# Editing a minibinder against a DUF2294 family protein

The target is a DUF2294 family protein from an Actinomycetes bacterium.

Target sequence: MPTTNQGARRADELRAISDAISRITRDGTGRGPVHARAIRDDDAVVVLLSGGLTKGEQSLVDDGRPDAVLALRREFQDLLRPEYVAAVEEITGRRVVTFMSTNTTMPDHAAEIFLLGDALEPAPDAG

Starting binder sequence: QHDDDDDDDDDEDEEELEEEIEEILAEFMEDAAPQLFRALLKSDGDGDSEEIEKEATKALRKIRRLLLKALKEFD

Predicted starting complex, target first:
Amino acid sequence: MPTTNQGARRADELRAISDAISRITRDGTGRGPVHARAIRDDDAVVVLLSGGLTKGEQSLVDDGRPDAVLALRREFQDLLRPEYVAAVEEITGRRVVTFMSTNTTMPDHAAEIFLLGDALEPAPDAG
Amino acid sequence: QHDDDDDDDDDEDEEELEEEIEEILAEFMEDAAPQLFRALLKSDGDGDSEEIEKEATKALRKIRRLLLKALKEFD
């Protein structure tokens, strides 16, 4: 059976999402390797990340202070929200109606969660 | 092979991995659920709380499934 173009496009889309979220996270929080994996089921996209804690944040977690780190992590996710949402809307072509961020510190994971709504209107021809 | 039976016998490490994954998943879902409820309340200001709870439960079930799959496949 021939491979469908829709299957390949879905895989490319998920890779584009994970790459965009990883880049936005890295650029917005400083540096550090951020590995991301996107998974989608119809109107929900989940992007799981690892390696997003800074050395300072990791030191606080190791010292038994995860609450402060989680609070700071959420502030950065709120700051980055417009870029995350815009990237996902651009790549999927659908409006993001809900965005949520959750985190763990042991292990160092984050999840960015997008619930999708209606298809976005195509950009109008400016000519 | 007997290891590939429908029983799908667990590896020695699979029980520890499942426990660790379930702990991580539980933390994610504890954090996500209140955020979802708040988001739905904001978007549907006149919404009936029963309808919002049903909508949130359905979405959380889907989110939980996707998170679980991501955690199991994450390298």
């Amino acid at each position: 059976m021939p491979t469908t173009n829709q299957g390949a496009r879905r895989a490319d889309e998920l890779r584009a999402i994970s790459d965009a979220i990883s880049r936005i996270t890295r650029d917005g929080t400083g540096r550090g390797p951020v590995h991301a994996r996107a998974i989608r089921d119809d109107d929900a996209v989940v992007v799981l990340l690892s390696g997003g804690l800074t050395k300072g944040e990791q030191s606080l977690v190791d010292d038994g202070r995860p609450d402060a780190v989680l609070a700071l992590r959420r502030e950065f996710q709120d700051l980055l929200r417009p870029e995350y949402v815009a990237a996902v809307e651009e790549i999927t072509g659908r409006r993001v109606v809900t965005f949520m961020s959750t985190n763990t510190t042991m292990p160092d994971h984050a999840a960015e969660i997008f619930l999708l709504g209606d298809a976005l209107e195509p950009a109008p021809d400016a000519g | 092979q007997h290891d590939d039976d429908d029983d799908d016998d667990d590896d020695e490490d699979e029980e520890e991995l499942e426990e660790e994954i379930e702990e991580i998943l539980a933390e994610f879902m504890e954090d996500a659920a209140p955020q979802l409820f708040r988001a739905l309340l904001k978007s549907d200001g006149d919404g009936d709380s029963e309808e919002i709870e049903k909508e949130a439960t359905k979405a959380l079930r889907k989110i939980r499934r996707l998170l679980l799959k991501a955690l199991k496949e994450f390298d």

All structures and binding effects here come from computation, not from measurement.

Mutant 1 changes the binder's Ala39 to Leu, Arg65 to Asp, Leu67 to Trp and Phe74 to Leu. The old residues respectively graze target Thr98, pair with target Asp41, touch target Val46 and cover a target patch including His35, Arg37 and Leu48. The set is predicted to be severely damaging, so the start remains the running best. No reliable binding position emerges. Charge repulsion at 65 or crowding at 67 could contribute, but the edits cannot be separated.

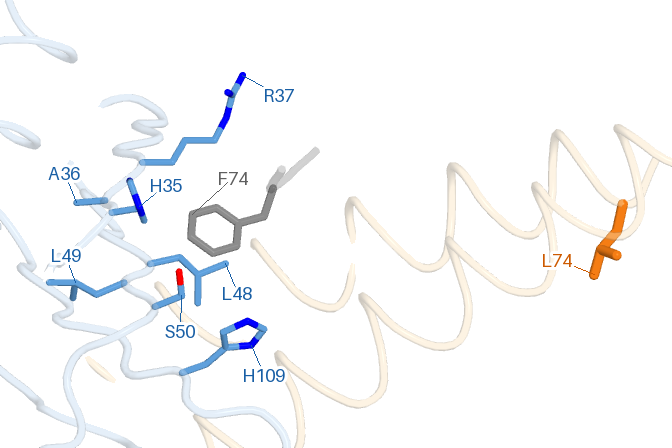
Phe74 to Leu, overlaid on the earlier pose near target His35, Arg37 and Leu48, with the old side chain gray, the new one orange and target residues blue. These views use one predicted model apiece and draw its polar contacts as dashes; a bond that most other predictions lack is treated as absent in the text.

Mutant 2 changes Leu66 to Ala and Ala70 to Val in the binder's second helix. Leu66 rests against target Asp41, Ala44 and Val46, and Ala70 against target Ile39 and Leu48. The pair is computed to be strongly unfavorable. The binder sits differently, and neither new residue holds a lasting contact. Branched valine may be too bulky where the helix approaches the target's strands.

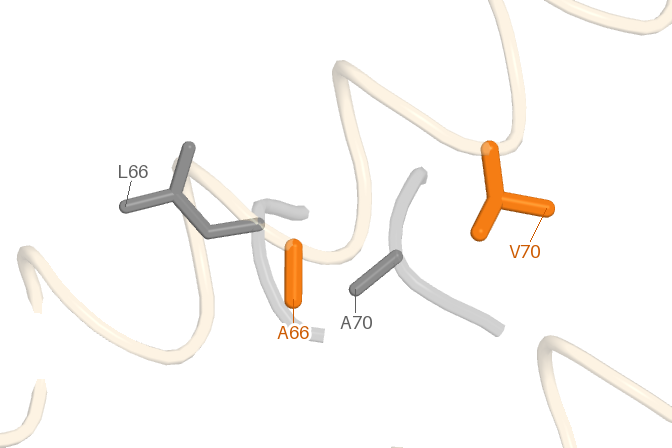
Leu66 to Ala and Ala70 to Val, with the old binder overlaid on the mutant's pose.

Mutant 3 changes Phe28 to Met and Ala32 to Leu in the first helix. Phe28 spans a target patch including Leu48, Thr102, Thr104 and His109, while Ala32 only brushes target Met100, Thr102 and Ile113. This is predicted to be advantageous and becomes the running best. Met28 covers less surface but keeps target Thr102 and Thr104, and Leu32 settles against the residues alanine hardly reached. Leucine probably fills a hydrophobic gap, perhaps with flexible methionine making room.

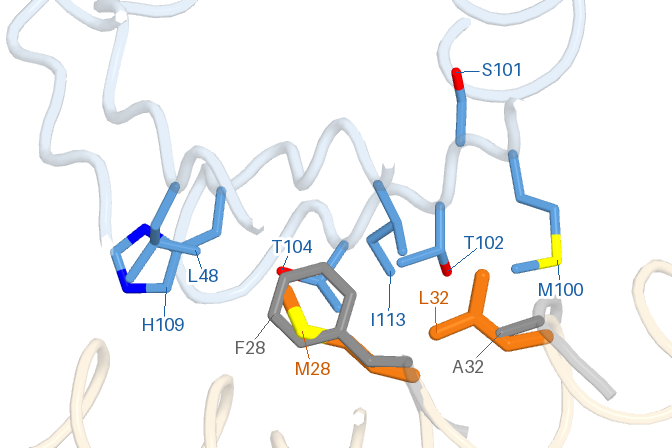
Phe28 to Met and Ala32 to Leu beside target Met100, Thr102, Thr104 and Ile113.

Mutant 4 changes Gln35 to Ser, Ala39 to Tyr and Glu73 to Asn. Gln35 lies against target Met100 and hydrogen-bonds to the backbone of target Ser101, Ala39 grazes target Thr98, and Glu73 forms a salt bridge with target Arg37. The result is computed to be unfavorable. Tyr39 meets target Thr98 and bonds to the backbone of target Val97, but Ser35 loses hold and Asn73 scarcely reaches its partner. Serine is probably too short to replace glutamine.

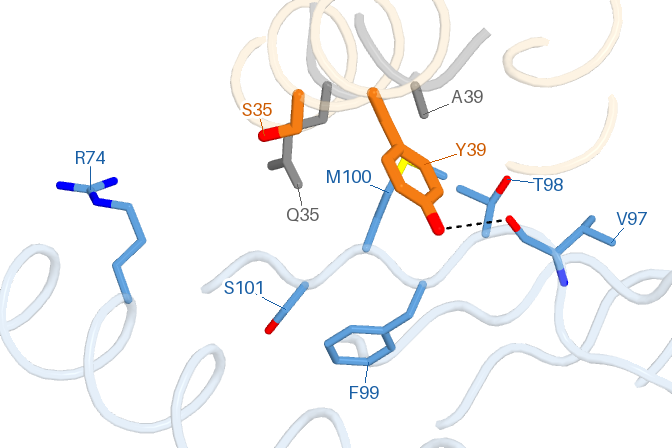
Gln35 to Ser and Ala39 to Tyr near target Val97, Thr98, Met100 and Ser101.

Mutant 5 changes Glu27 to Asp, Ala39 to Leu, Lys62 to Glu and Glu73 to Val. Glu27 touches target Thr104 and Ala39 skims target Thr98, while Lys62 forms salt bridges with target Asp41 and Asp43, and Glu73 with target Arg37. The edits are predicted to be tolerated, without displacing the running best. Asp27 barely keeps contact, Leu39 reaches target Met100, Val73 still touches the arginine, and Glu62 puts like charge beside target Asp41. These salt bridges seem dispensable, unless the new leucine offsets their loss.

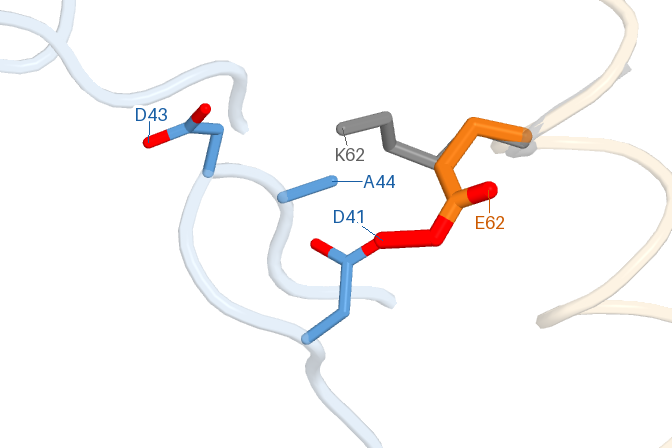
Lys62 to Glu beside target Asp41, Asp43 and Ala44.

Mutant 6 changes Gln35 to Val, Leu36 to Arg and Leu67 to His. Gln35 and Leu36 both lean on target Met100, Gln35 also bonds to target Ser101, and Leu67 meets target Val46. The combination is predicted to be highly damaging. The binder shifts, leaving Val35 grazing target His109, Arg36 without a partner and His67 against target Leu115. Charged or polar replacements for leucine probably suit this greasy surface poorly.

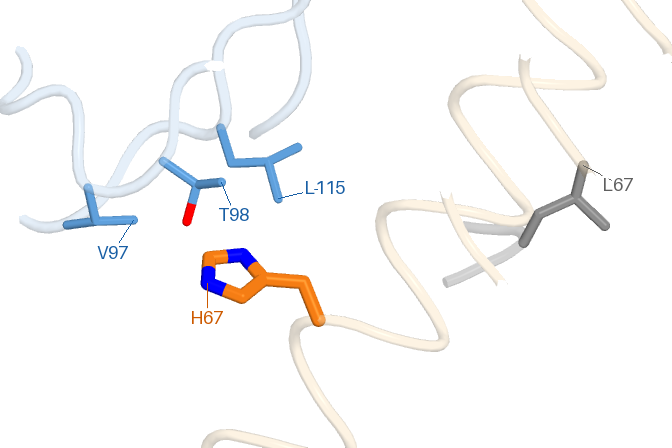
Leu67 to His near target Val97, Thr98 and Leu115, with the old binder overlaid on the mutant's pose.

Mutant 7 changes Leu32 to Tyr and Ala59 to Phe. Leu32 nestles among target Met100, Thr102 and Ile113, and Ala59 just reaches target Leu115. This is computed to be very unfavorable. The binder cannot be placed with confidence, so there are no new contacts to read. One or both aromatic rings may exceed the available space.

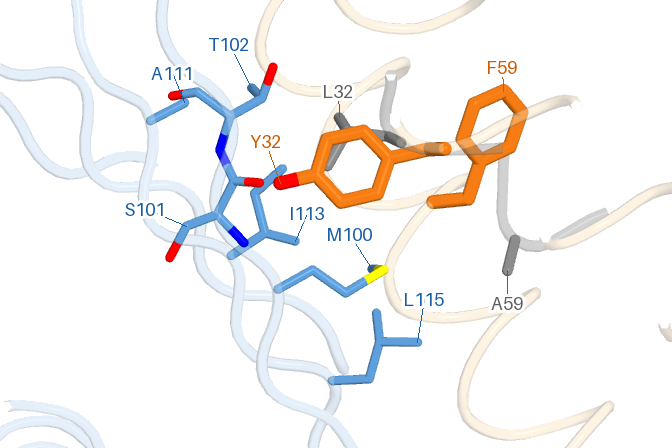
Leu32 to Tyr and Ala59 to Phe, overlaid on the earlier pose near target Met100, Ile113 and Leu115.

Mutant 8 changes His2 to Leu, Ser49 to Asp and Phe74 to Met. Only Phe74 has steady contacts, with target His35, Arg37, Leu48, Leu49, Ser50 and His109. The effect is computed to be neutral, and mutant 3 stays the running best. Met74 keeps target His35 and the stretch from Leu48 to Ser50, suggesting that this patch does not require an aromatic ring.

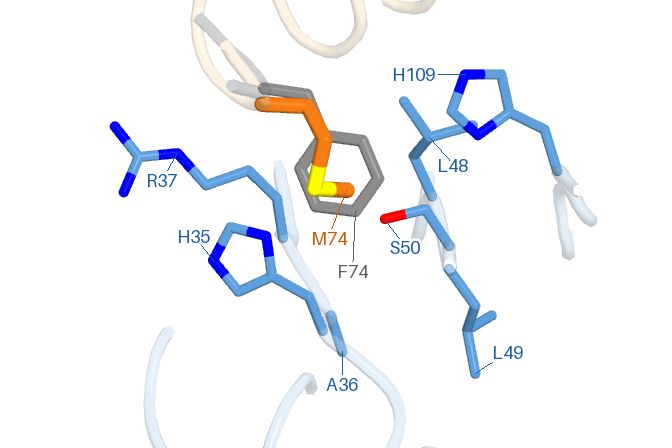
Phe74 to Met beside target His35, Leu48, Leu49 and Ser50.

Mutant 9 changes Glu20 to Thr and Leu66 to Ala. Glu20 has no lasting partner, whereas Leu66 touches target Arg40, Asp41, Ala44 and Val46. The pair is predicted to be tolerated but is not kept. Ala66 meets target Ile39 and Val46, and binder Glu73 loses its packing against target Arg37. Since alanine is acceptable at 66 here, Val70 becomes the likelier culprit in mutant 2.

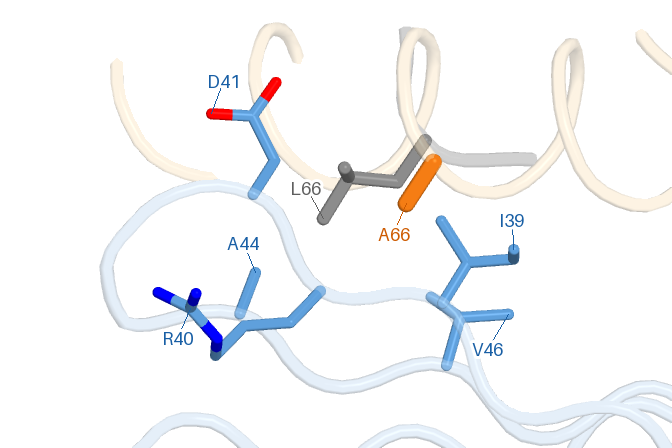
Leu66 to Ala near target Ile39, Asp41 and Val46.

Mutant 10 changes Leu66 to Phe and Glu73 to Val. Leu66 occupies the patch around target Asp41 and Val46, and Glu73 pairs with target Arg37. Computed to be neutral, it leaves the running best in place. Phe66 spreads over target Ile39, Arg40, Asp41 and Val46, and Val73 stays against the arginine. Binder Lys62 and Ile63 lose target Ala44 and Leu115, respectively, so the ring may simply trade some contacts for others.

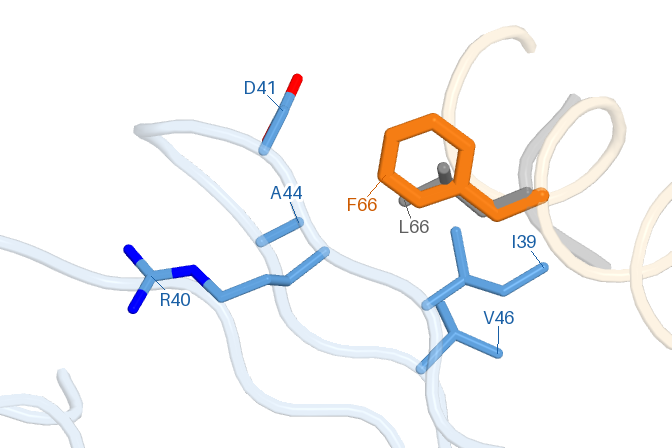
Leu66 to Phe beside target Ile39, Arg40, Asp41 and Val46.

Mutant 11 changes Ser43 to Gln, Leu71 to Met and Asp75 to Ile. Of the old residues, only Leu71 has a steady partner, target Leu48. The set is computed to be favorable and becomes the running best. Gln43 hydrogen-bonds to target Thr98 and the backbone of target Val97, Met71 keeps target Leu48, and Ile75 takes over target His109 from binder Phe74. Glutamine's longer reach plausibly extends the interface, though no edit is tested alone.

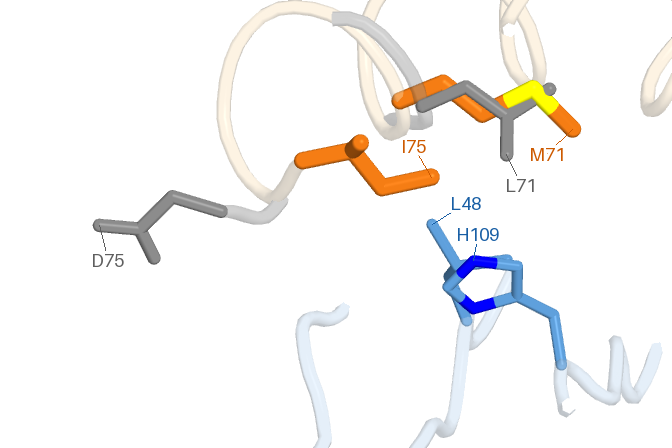
Leu71 to Met and Asp75 to Ile with target Leu48 and His109.

Mutant 12 changes Gln1 to Ser, Ser49 to Pro and Phe74 to Met. The first two make no lasting contact, while Phe74 covers target His35, Arg37 and Leu48 through Ser50. These edits are predicted to be tolerated and are not carried forward. Met74 touches target His35, Ala36, Arg37 and Leu48, and binder Ile75 lets go of target His109. Methionine again looks like an even exchange.

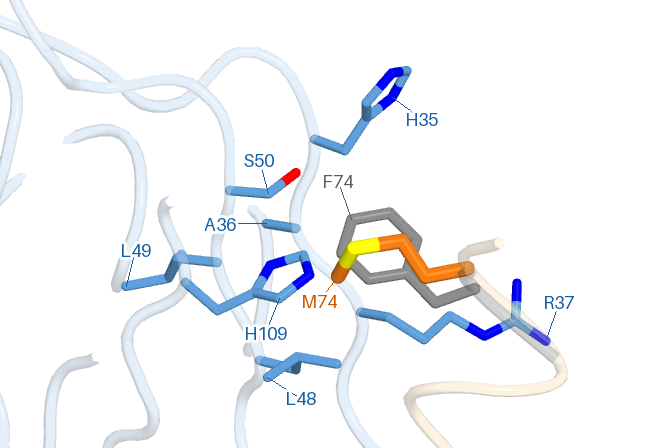
Phe74 to Met near target His35, Ala36, Arg37 and Leu48.

Mutant 13 changes Gln35 to Met, Lys62 to His, Met71 to Leu and Ile75 to Phe. Gln35 engages target Met100 and Ser101, Lys62 pairs with target Asp41 and Asp43, and Met71 and Ile75 touch target Leu48 and His109. The mutant is predicted to be damaging. Met35 keeps its packing but loses the backbone bond, and His62 trades salt bridges for a hydrogen bond to target Asp41. Leu71 holds its contact, while Phe75 finds none. Losing glutamine's amide is one plausible cost.

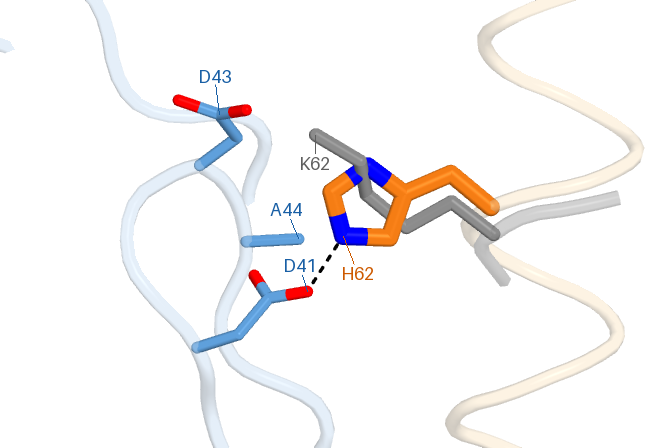
Lys62 to His beside target Asp41, Asp43 and Ala44.

Mutant 14 changes Gly45 to Pro, Leu66 to Ala, Lys72 to Ile and Phe74 to Met. Gly45 and Lys72 lack steady partners, Leu66 lies by target Asp41 and Val46, and Phe74 by target His35 and Leu48. Predicted to be advantageous, this becomes the running best. Ala66 meets target Ile39 and Val46, Met74 meets target Ala36 and Leu48 through Ser50, and binder Lys62 gains a salt bridge to target Asp42. Other contacts disappear, including binder Asp31's bridge to target Arg74, so contacts do not clearly explain the gain. Pro45 and Ile72 stay off the target, though proline might stiffen the loop between the helices.

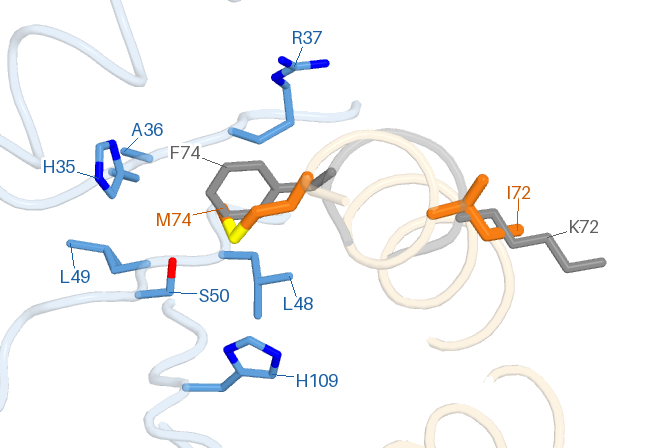
Phe74 to Met and Lys72 to Ile, shown with target Ala36, Leu48, Leu49 and Ser50.

Mutant 15 changes Ile24 to Thr, Lys42 to Ala, Ala66 to Leu and Lys69 to Gln. Ile24 touches target Pro107 and His109, Lys42 has no partner, and Ala66 and Lys69 share target Ile39. The outcome is computed to be neutral, so the running best stands. Thr24 meets target Thr104 and Pro107, Gln69 keeps its contact, and Leu66 adds target Arg40, Asp41 and Ala44. Covering more surface from position 66 apparently brings little.

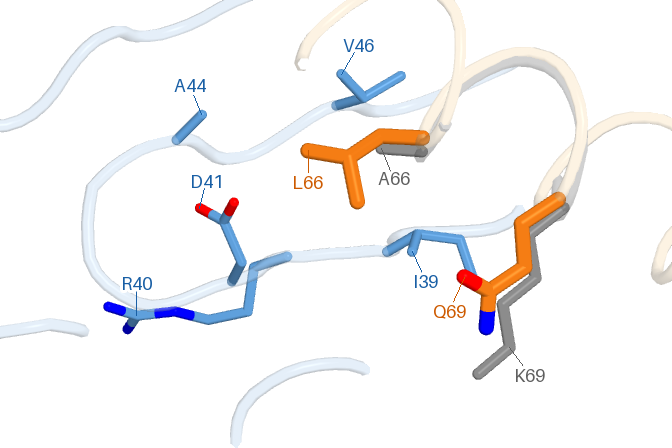
Ala66 to Leu and Lys69 to Gln near target Ile39, Asp41 and Val46.

Mutant 16 changes Ile24 to His and Leu36 to Ile. Ile24 sits by target Pro107 and His109, and Leu36 by target Met100. The pair is predicted to be tolerated but is not adopted. His24 keeps its neighbors, adds target Thr104 and hydrogen-bonds to target His109, while Ile36 preserves the methionine contact. The new bond may only repay the cost of taking histidine out of water.

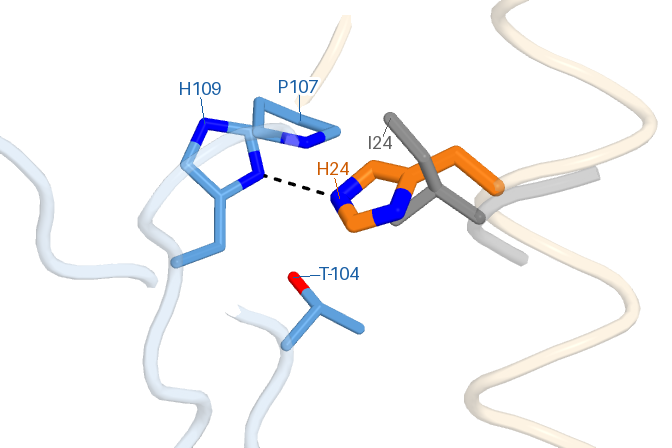
Ile24 to His beside target Thr104, Pro107 and His109.

Mutant 17 changes Asp31 to Leu, Ala39 to Gly and Ala66 to Tyr. Asp31 hydrogen-bonds to target Thr102, Ala39 skims target Thr98, and Ala66 touches target Ile39 and Val46. This is computed to be strongly unfavorable. Tyr66 gains a hydrogen bond to target Asp41, but Leu31 cannot make aspartate's bond, and binder Gln43 loses its bond to target Thr98. Gly39 still only skims the target and may loosen its helix. Because a ring fits at 66 in mutant 10, the first-helix edits are the likelier causes.

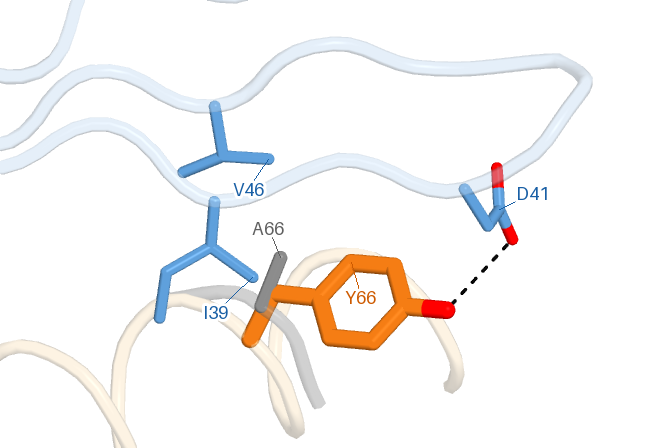
Ala66 to Tyr with target Ile39, Asp41 and Val46.

Mutant 18 changes Gln35 to Thr and Ala66 to Ile. Gln35 holds target Met100 and the Ser101 backbone, and Ala66 rests on target Ile39 and Val46. The edits are predicted to be severely damaging. Ile66 adds target Asp41 and Ala44, while Thr35 keeps the methionine but loses the backbone bond. That loss recurs with every replacement of Gln35 and is a likely cause, although both new residues also branch near the backbone, which helices tend to disfavor.

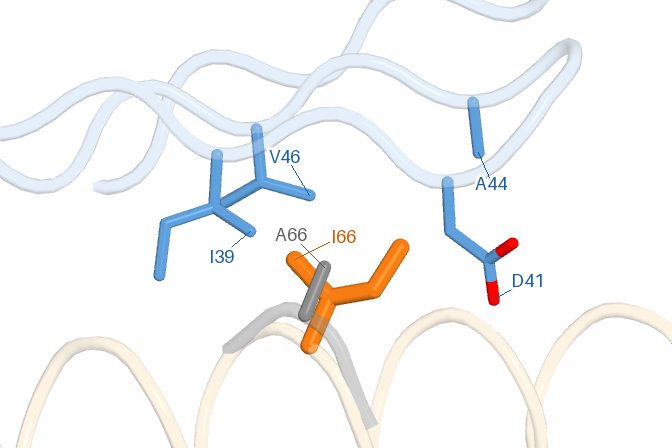
Ala66 to Ile near target Ile39, Asp41, Ala44 and Val46.

Mutant 19 changes Lys62 to Gln, Ala66 to Leu, Leu67 to Lys and Ala70 to Leu. Lys62 pairs with target Asp42 and Asp43, Ala66 and Leu67 share target Val46, and Ala70 touches target Leu48. The set is computed to be highly unfavorable. No dependable arrangement of the complex is found. Since positions 62 and 66 accept other edits, a buried charge at 67 or crowding at 70 is the more probable explanation.

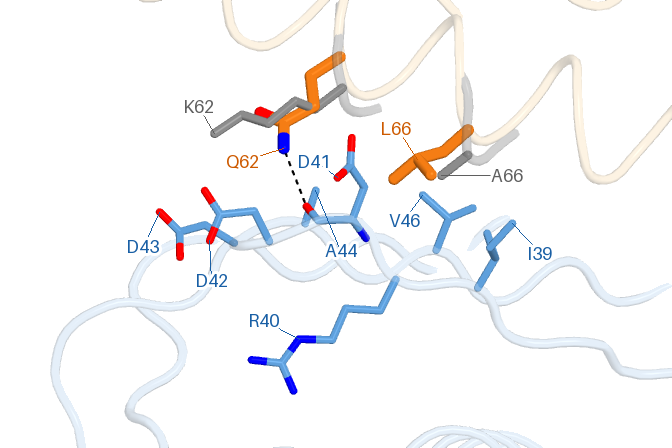
Ala66 to Leu and Lys62 to Gln, shown with target Asp41, Asp42, Asp43 and Val46.

The overall best is mutant 14, which also carries the edits of mutants 3 and 11. It is computed to be far more favorable than the start, with a confidently predicted interface.

Final binder sequence: QHDDDDDDDDDEDEEELEEEIEEILAEMMEDLAPQLFRALLKQDPDGDSEEIEKEATKALRKIRRALLKAMIEMI

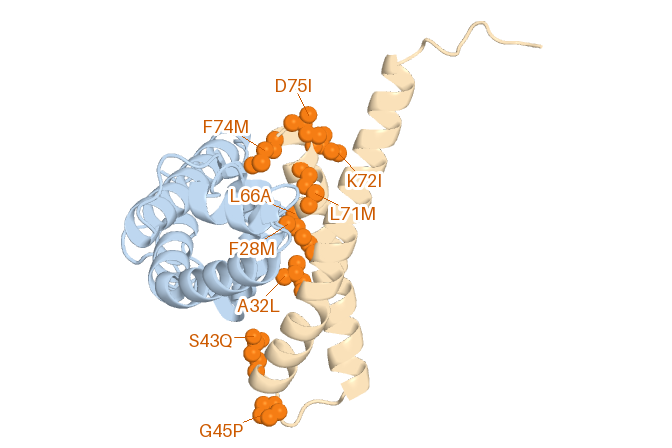
The whole final complex, with the target pale blue, the binder pale orange and side chains that differ from the start as orange spheres.

The predictions favor two helices laying hydrophobic side chains across the target's strands, supported by hydrogen bonds to its backbone. On the first helix, that means Met28 near target Thr102 and Thr104, Leu32 against target Met100 and Ile113, and leucine or isoleucine at 36. They also favor Gln35 bonding to target Ser101, Gln43 to target Val97 and Thr98, and Asp31 to target Thr102. Every mutant that replaces Gln35 fares worse, though each carries other edits too.

On the second helix, the predictions favor Ile63 against target Ile113 and Leu115, Leu67 against target Val46, and a small Ala70 with Met71 against target Leu48. Binder position 74 takes methionine or phenylalanine, and 66 takes alanine, leucine or phenylalanine. Binder Lys62, Arg65 and Glu73 complement nearby target charges, although the bridges from 62 and 73 appear replaceable. The edits to avoid, judging from combined changes, are an aromatic ring at 32, loss of the amide at 35, a charge at 36, a bulky or polar residue at 67, and anything larger than alanine at 70.